A tyrosine beside the exposed backbone at the start of a helix was the landmark of this site on regulatory protein RecX, from a termite gut metagenome.

Target: MNGKYALFYALLHNLRGYEKEAAVQDFTDGRTTHLSDLSAKEYRDICNYLQGIVNMDAGRRKAGSRVLNLLTEMGFKTTKKEDWALIDRFLLDKRIAGKKYRELSTSELRELAVKLCSMRDKGYHAKEMINSHEQYR

Starting minibinder: MFEEKEKQAKKSQKEALEKFKKEGDAEKEMQKLFSLLRKFEDEAEAYVAEHPEAADEAEKFRRRLFKVSTELGEKIDELAAQ

Co-folded model of the target and the binder:
């Protein structure tokens, strides 16, 4: 990494768990695993490709942050392990999300935010929503 | 908490860039920066878990850290191509 391919490695480090050989192999449809086999144009293109993946990940983080803010405004606590168990029980309801928080895609998080905004505006509060799921206890 | 960490990241970025300009190699300094950024991102994630109202601020902070690393990468690639 003596200064060659510095942008590629910077992008790769922002994509935890995505390894150099895998990224090059995916981009070239199996032609190579080596950055040195890429032309200058191909190098620019793989960096743009990685930038797109980073932007998609940032989009998911933003959507998730909005959901968390809405849950907090509605009275959900998030500081304890038990709090997250209650949030996930609430979200598992098919009328809400049908999945645990960590299982939601970007588009599902955006849809959930719309639903939570509506519920907040109607005055729903976490106590009321948690009680509707008490049948498991 | 984020301002001081951003300052440290930018200082590390500057050190890596100056090393490359002087010696043509900043591999150790870039690895140091990447490790520092990963640490700060983990700390921001842990902070948001305890303080969900800070989620938007933490996301803006993570975007600034991303720019610190990619701007360095772009500049070094540009200099290496000369």
């Amino acid at each position: 990494m003596n200064g060659k391919y510095a942008l590629f490695y910077a992008l790769l480090h922002n994509l935890r768990g995505y390894e150099k050989e895998a990224a090059v192999q995916d981009f070239t449809d199996g032609r190579t695993t080596h950055l040195s086999d890429l032309s200058a144009k191909e190098y620019r293109d793989i960096c743009n490709y990685l930038q797109g993946i980073v932007n998609m990940d940032a989009g998911r983080r933003k959507a998730g942050s909005r959901v968390l803010n809405l849950l907090t405004e509605m009275g959900f606590k998030t500081t304890k392990k038990e709090d997250w168990a209650l949030i996930d029980r609430f979200l598992l309801d098919k009328r809400i999300a049908g999945k645990k928080y960590r299982e939601l895609s970007t588009s599902e998080l955006r849809e959930l935010a719309v639903k939570l905004c509506s519920m907040r505006d109607k005055g729903y509060h976490a106590k009321e929503m948690i009680n509707s799921h008490e049948q498991y206890r | 908490m984020f301002e001081e960490k951003e300052k440290q990241a930018k200082k590390s970025q500057k050190e890596a860039l100056e090393k490359f300009k002087k010696e043509g190699d900043a591999e150790k300094e870039m690895q140091k920066l990447f490790s520092l950024l990963r640490k700060f991102e983990d700390e921001a994630e842990a902070y948001v878990a305890e303080h969900p109202e800070a989620a938007d601020e933490a996301e803006k902070f993570r975007r600034r850290l991303f720019k610190v690393s990619t701007e360095l990468g772009e500049k070094i690639d540009e200099l290496a191509a000369q």

The 82-residue binder met the target mainly through helices 2 and 3. All structures and effects on binding were predicted by computer, not measured.

The first mutant changed leucine 37 to glutamine, glutamate 41 to aspartate and aspartate 77 to glutamate. Its predicted hold was tighter, making it the current lead. On helix 3, the longer Glu77 kept hydrogen bonds to the target's Tyr43 and the backbone of Ala6 and Leu7, while newly packing against Lys4 and Leu7. Both helix 2 replacements only grazed the target, though no change was tested alone.

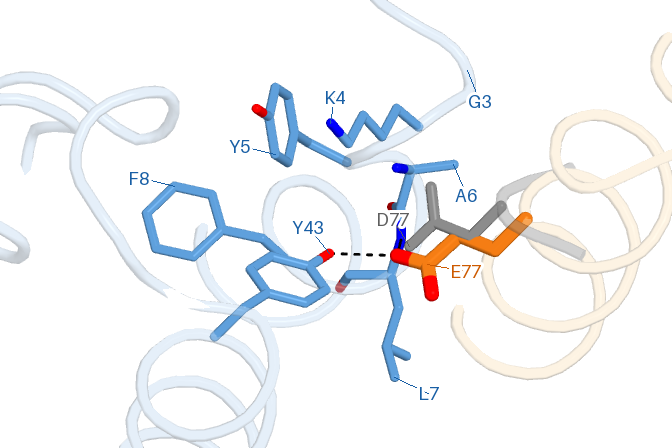
Aspartate 77 to glutamate near target Ala6, Leu7 and Tyr43, with the old side chain gray, the new orange and the target blue. These views use one predicted model apiece and draw its polar contacts as dashes; the text goes by what most predictions agree on, which may be fewer bonds.

Next came glutamine 37 to leucine, glutamate 59 to lysine and threonine 70 to valine, which diminished predicted binding. The binder shifted, and position 59 on helix 3 traded its salt bridge with target Arg61 for one with Asp57. Val70 only brushed target Leu7 and Leu11, where threonine had packed.

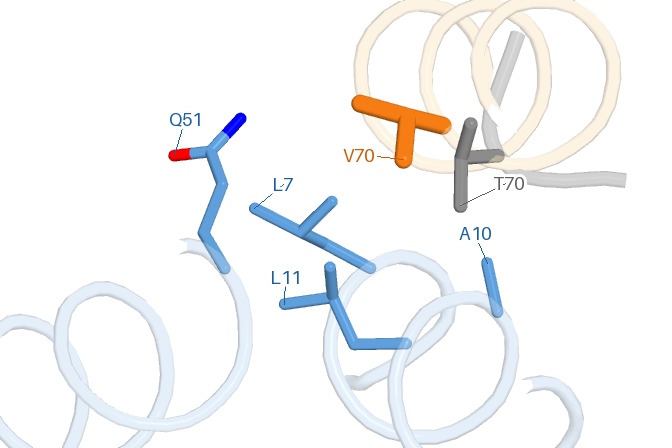
Threonine 70 to valine near target Leu7 and Leu11.

With arginine 38 to phenylalanine, alanine 49 to serine and glutamate 59 to tyrosine, computed binding strength shrank sharply. The aromatic replacements lost a hydrogen bond to the target's His13 backbone and the salt bridge to Arg61. New contacts, including binder Tyr59 against target Ala58 and Lys62, apparently could not compensate.

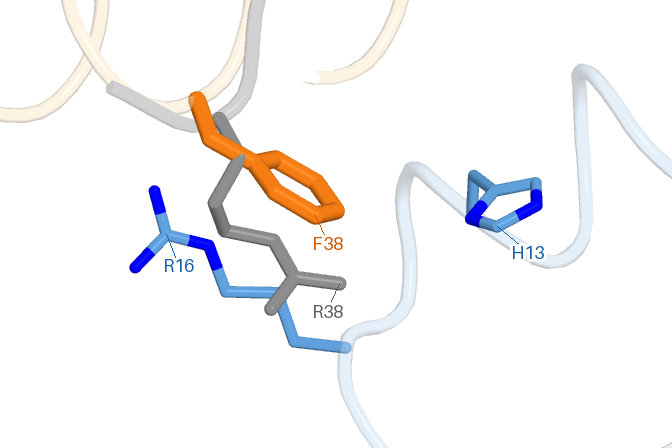
Arginine 38 to phenylalanine near target His13 and Arg16.

Following phenylalanine 34 to glutamine, aspartate 41 to asparagine and glutamate 74 to glycine, the modelled complex showed greatly impaired binding. On helix 2, the Phe34 ring had covered target Met1, Tyr9, Ala10 and His13, whereas polar glutamine reached only His13. Gly74, lacking a side chain, gave up most contact with target Leu7.

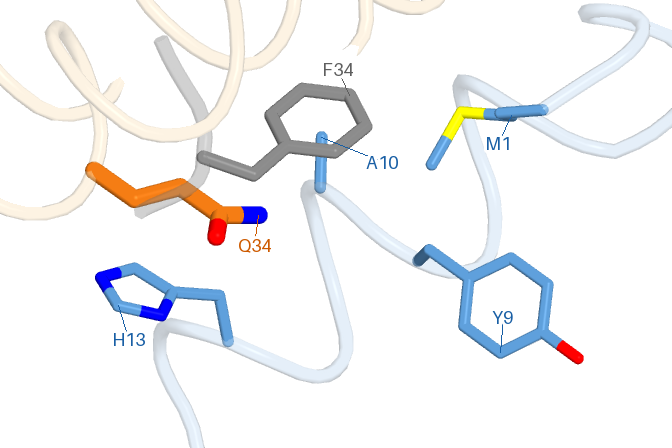
Phenylalanine 34 to glutamine near target Tyr9, Ala10 and His13.

Changing phenylalanine 66 to valine left the predicted hold about the same, and the current lead stayed. This smaller helix 3 residue kept target Asn14 and Val54 but lost Leu11 and Gln51, suggesting that the ring was dispensable.

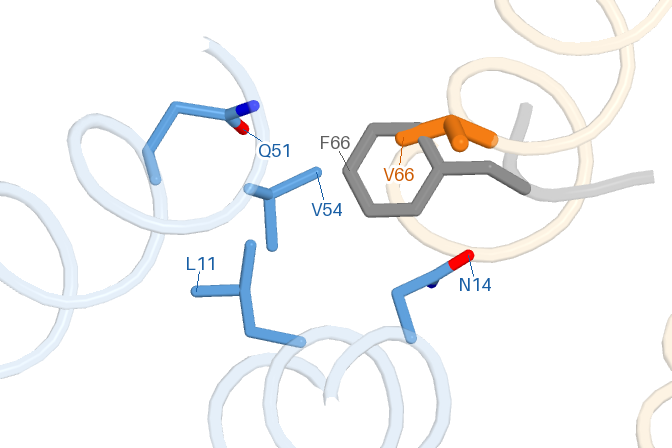
Phenylalanine 66 to valine near target Leu11, Asn14, Gln51 and Val54.

Another mutant combined aspartate 56 to glutamate, lysine 60 to aspartate, arginine 63 to methionine and phenylalanine 66 to valine. Predicted binding was enhanced, and it became the current lead. On helix 3, Glu56 and Asp60 formed new salt bridges with target Lys62. Met63 removed a positive charge near that lysine and rested on target Ala58. Since Val66 alone had been neutral, better charge matching probably explained the gain.

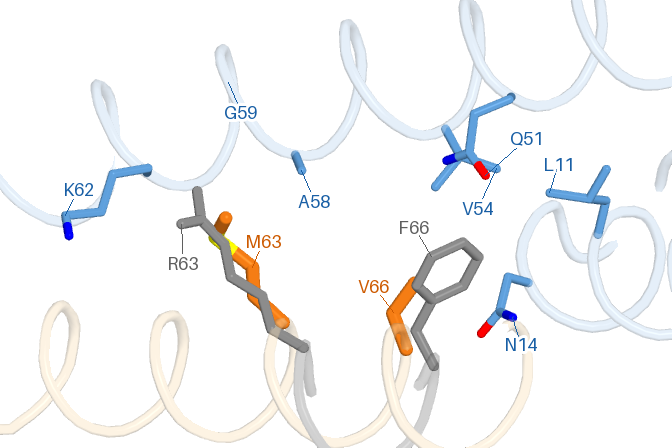
Phenylalanine 66 to valine and arginine 63 to methionine near target Asn14, Ala58 and Lys62.

For glutamate 59 to lysine, aspartate 60 to proline and glutamate 74 to aspartate, expected binding strength fell steeply. The binder could not be placed reliably, so its new contacts were unknown. The acids pairing with target Arg61 and Lys62 were gone, and proline may have distorted helix 3.

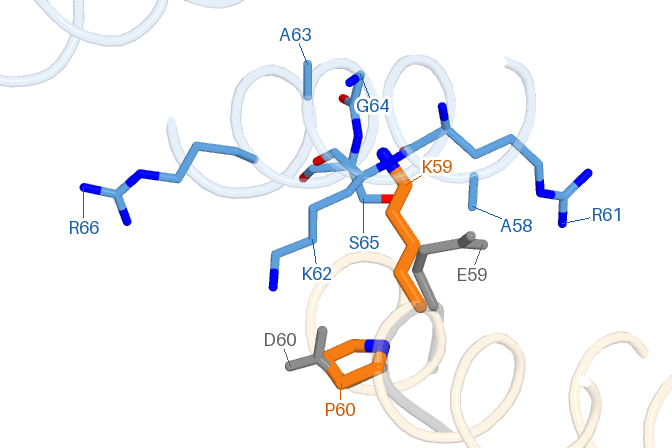
Glutamate 59 to lysine and aspartate 60 to proline, laid onto the earlier pose near target Arg61 and Lys62.

After phenylalanine 34 to methionine, glutamate 59 to aspartate, arginine 62 to methionine and glutamate 77 to isoleucine, predicted binding was severely impaired. No trustworthy arrangement emerged. Among several possible causes, an isoleucine side chain could not replace the hydrogen bonds from binder Glu77 to the target's backbone and Tyr43.

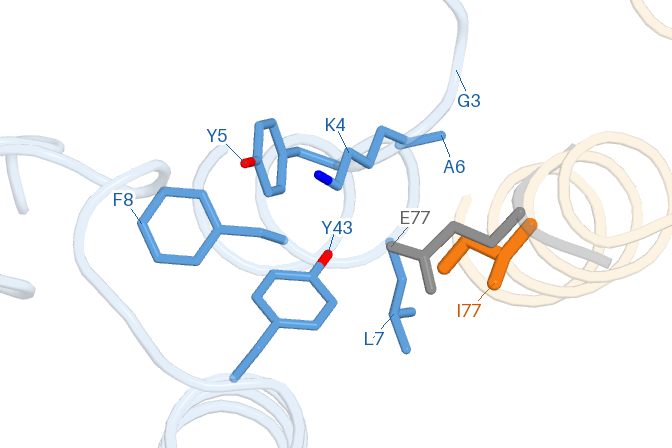
Glutamate 77 to isoleucine, laid onto the earlier pose near target Ala6, Leu7 and Tyr43.

The single change of glutamate 56 to arginine loosened the predicted hold. Glutamate had paired with target Lys62 and lain against Arg66, while arginine found no lasting partner. This basic patch probably repelled it.

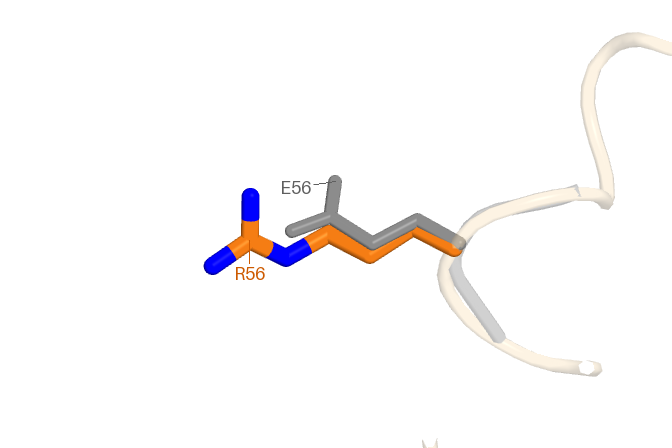
Glutamate 56 to arginine, with the old binder laid onto the new pose.

Glutamate 27 to alanine, phenylalanine 34 to glutamine, glutamate 56 to threonine and serine 69 to isoleucine were examined together, and greatly diminished computed binding. Gln34 again kept only target His13, Thr56 lost the salt bridge to target Lys62, and nonpolar Ile69 exchanged a hydrogen bond to target Asn14 for contact with Ala10.

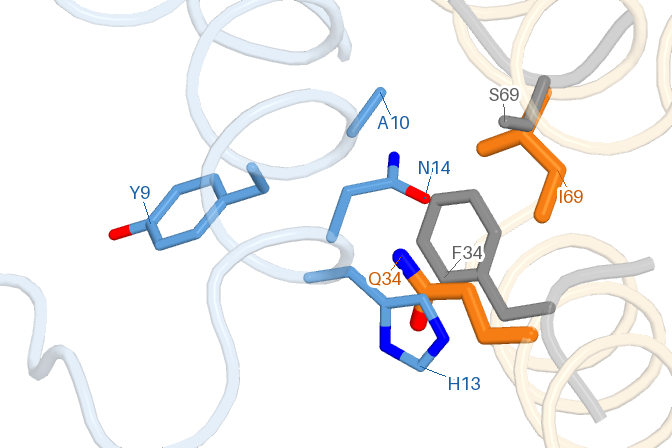
Phenylalanine 34 to glutamine and serine 69 to isoleucine near target Ala10, His13 and Asn14.

For the glutamine 37 to arginine mutant, predicted binding strength shrank. In the current lead, Gln37 hydrogen-bonded to target His13 and Asn14. Arginine kept only the latter bond, and binder Ser69 lost its own bond to that asparagine. A compact amide, able to donate and accept, seemed to fit better.

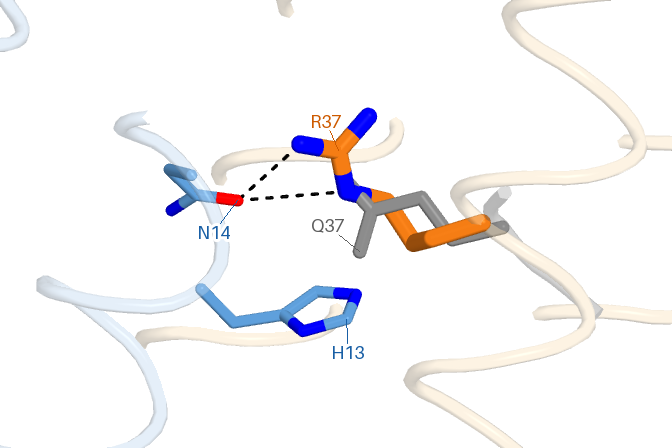
Glutamine 37 to arginine near target His13 and Asn14.

Following aspartate 60 to lysine, valine 66 to phenylalanine, serine 69 to alanine and glutamate 77 to aspartate, the modelled complex showed impaired binding. Binder positions 56 and 60 lost their salt bridges to target Lys62, and Ala69 lacked the hydroxyl that had bonded to target Asn14. The broader packing of binder Phe66 evidently fell short of compensating.

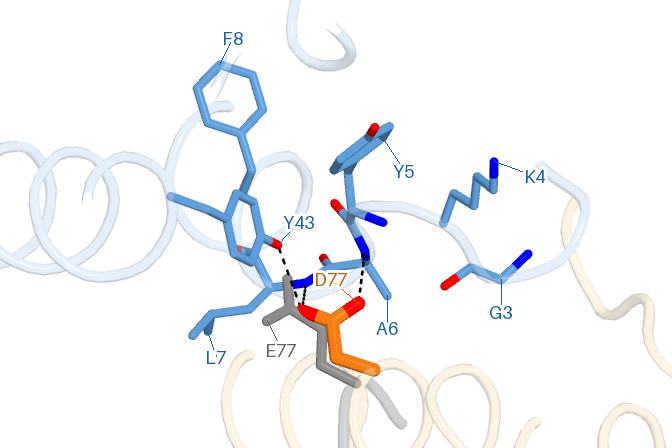
Glutamate 77 to aspartate near target Tyr5, Ala6, Leu7 and Tyr43.

Changing glutamate 59 to leucine, methionine 63 to asparagine, glutamate 77 to aspartate and alanine 80 to aspartate made the predicted hold looser. Leu59 still touched target Arg61 but could not pair with its charge, and binder Glu56 lost target Lys62. Asp77 retained the hydrogen bonds, while Asp80 only skimmed target Gly3. The missing salt bridges were a plausible cause.

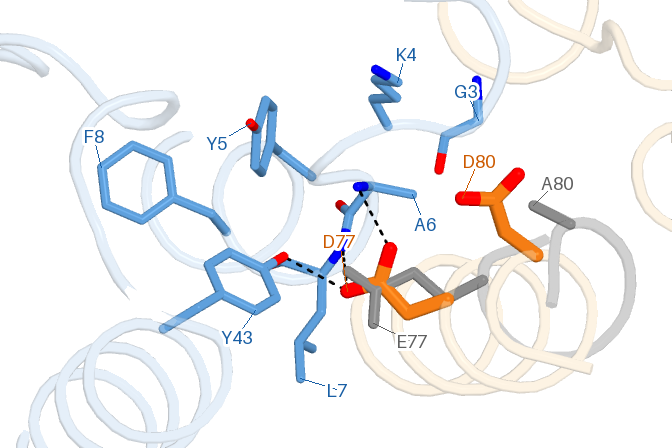
Glutamate 77 to aspartate and alanine 80 to aspartate near target Gly3, Lys4 and Tyr43.

Threonine 70 to leucine was examined alone. It enhanced predicted binding and gave the new current lead. Threonine had by then been making only glancing contacts from helix 3, whereas leucine settled against target Ala10 and Leu11. Its longer hydrocarbon side chain probably filled a gap over this nonpolar surface, which the shorter valine had scarcely reached.

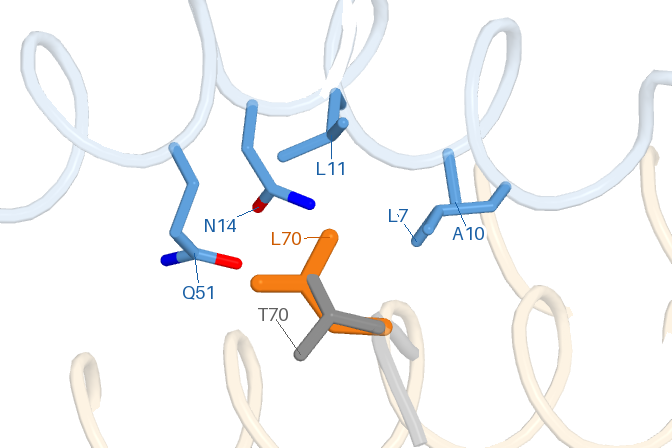
Threonine 70 to leucine near target Ala10 and Leu11.

With glutamate 27 to phenylalanine, leucine 70 to tyrosine and glycine 73 to valine, expected binding strength dropped sharply. The binder's placement was too uncertain to reveal contacts. Glu27 had bonded to the target's Met1 backbone, and Gly73 had sat near target Ala6, Leu7 and Ala10, so a lost bond or added bulk may have contributed.

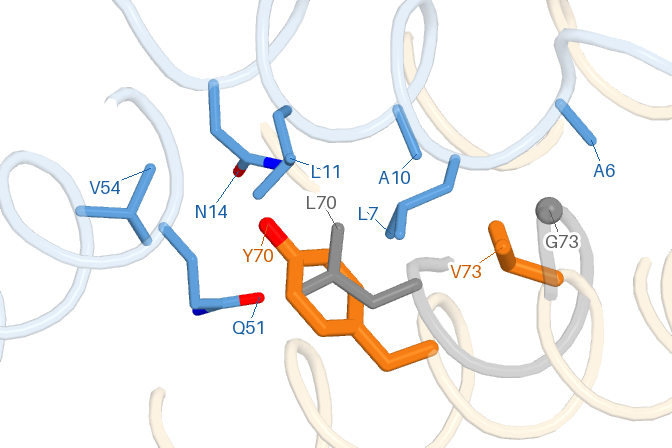
Leucine 70 to tyrosine and glycine 73 to valine, laid onto the earlier pose near target Leu7, Ala10 and Leu11.

After phenylalanine 20 to tyrosine, modelled binding was essentially unchanged, and the current lead stayed. Either ring reached from helix 1 to target Gly3, and the hydroxyl appeared to add little.

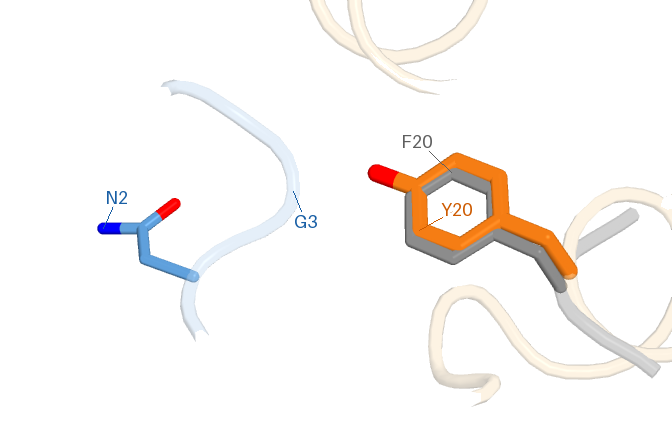
Phenylalanine 20 to tyrosine near target Asn2 and Gly3.

The best design carried Gln37, Asp41, Glu56, Asp60, Met63, Val66, Leu70 and Glu77. It was predicted to bind far better than the start, with a confidently modelled interface.

Final design: MFEEKEKQAKKSQKEALEKFKKEGDAEKEMQKLFSLQRKFDDEAEAYVAEHPEAAEEAEDFRMRLVKVSLELGEKIEELAAQ

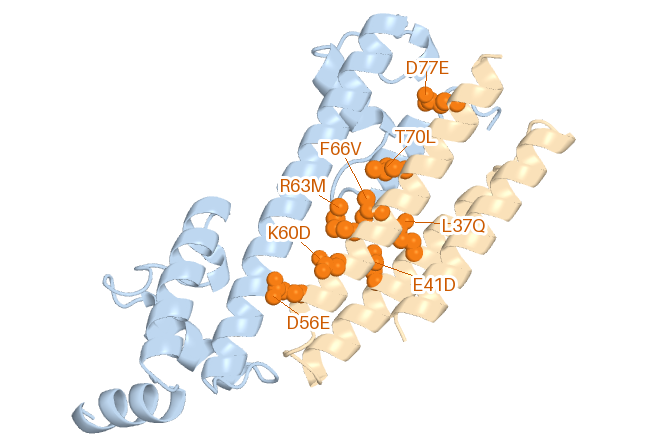
The final complex, with the target pale blue, the binder pale orange and the changed side chains as orange spheres.

Overall, the predictions favored acids at binder positions 56, 59 and 60, facing target Arg61 and Lys62, with an uncharged methionine at 63. Around target Ala10, they favored hydrophobic cover from binder Phe34 and Leu70, flanked by Gln37 and Ser69 as polar partners for the target's His13 and Asn14 region. Binder Glu77 suited the target's exposed backbone and Tyr43, while position 66 accepted valine or phenylalanine. The clearest things to avoid were arginines at binder positions 37 and 56. Mutants with several changes also argued, less directly, against lysine at 59 or 60, proline at 60, losing the ring at 34 or the acid at 77, and crowding positions 70 and 73.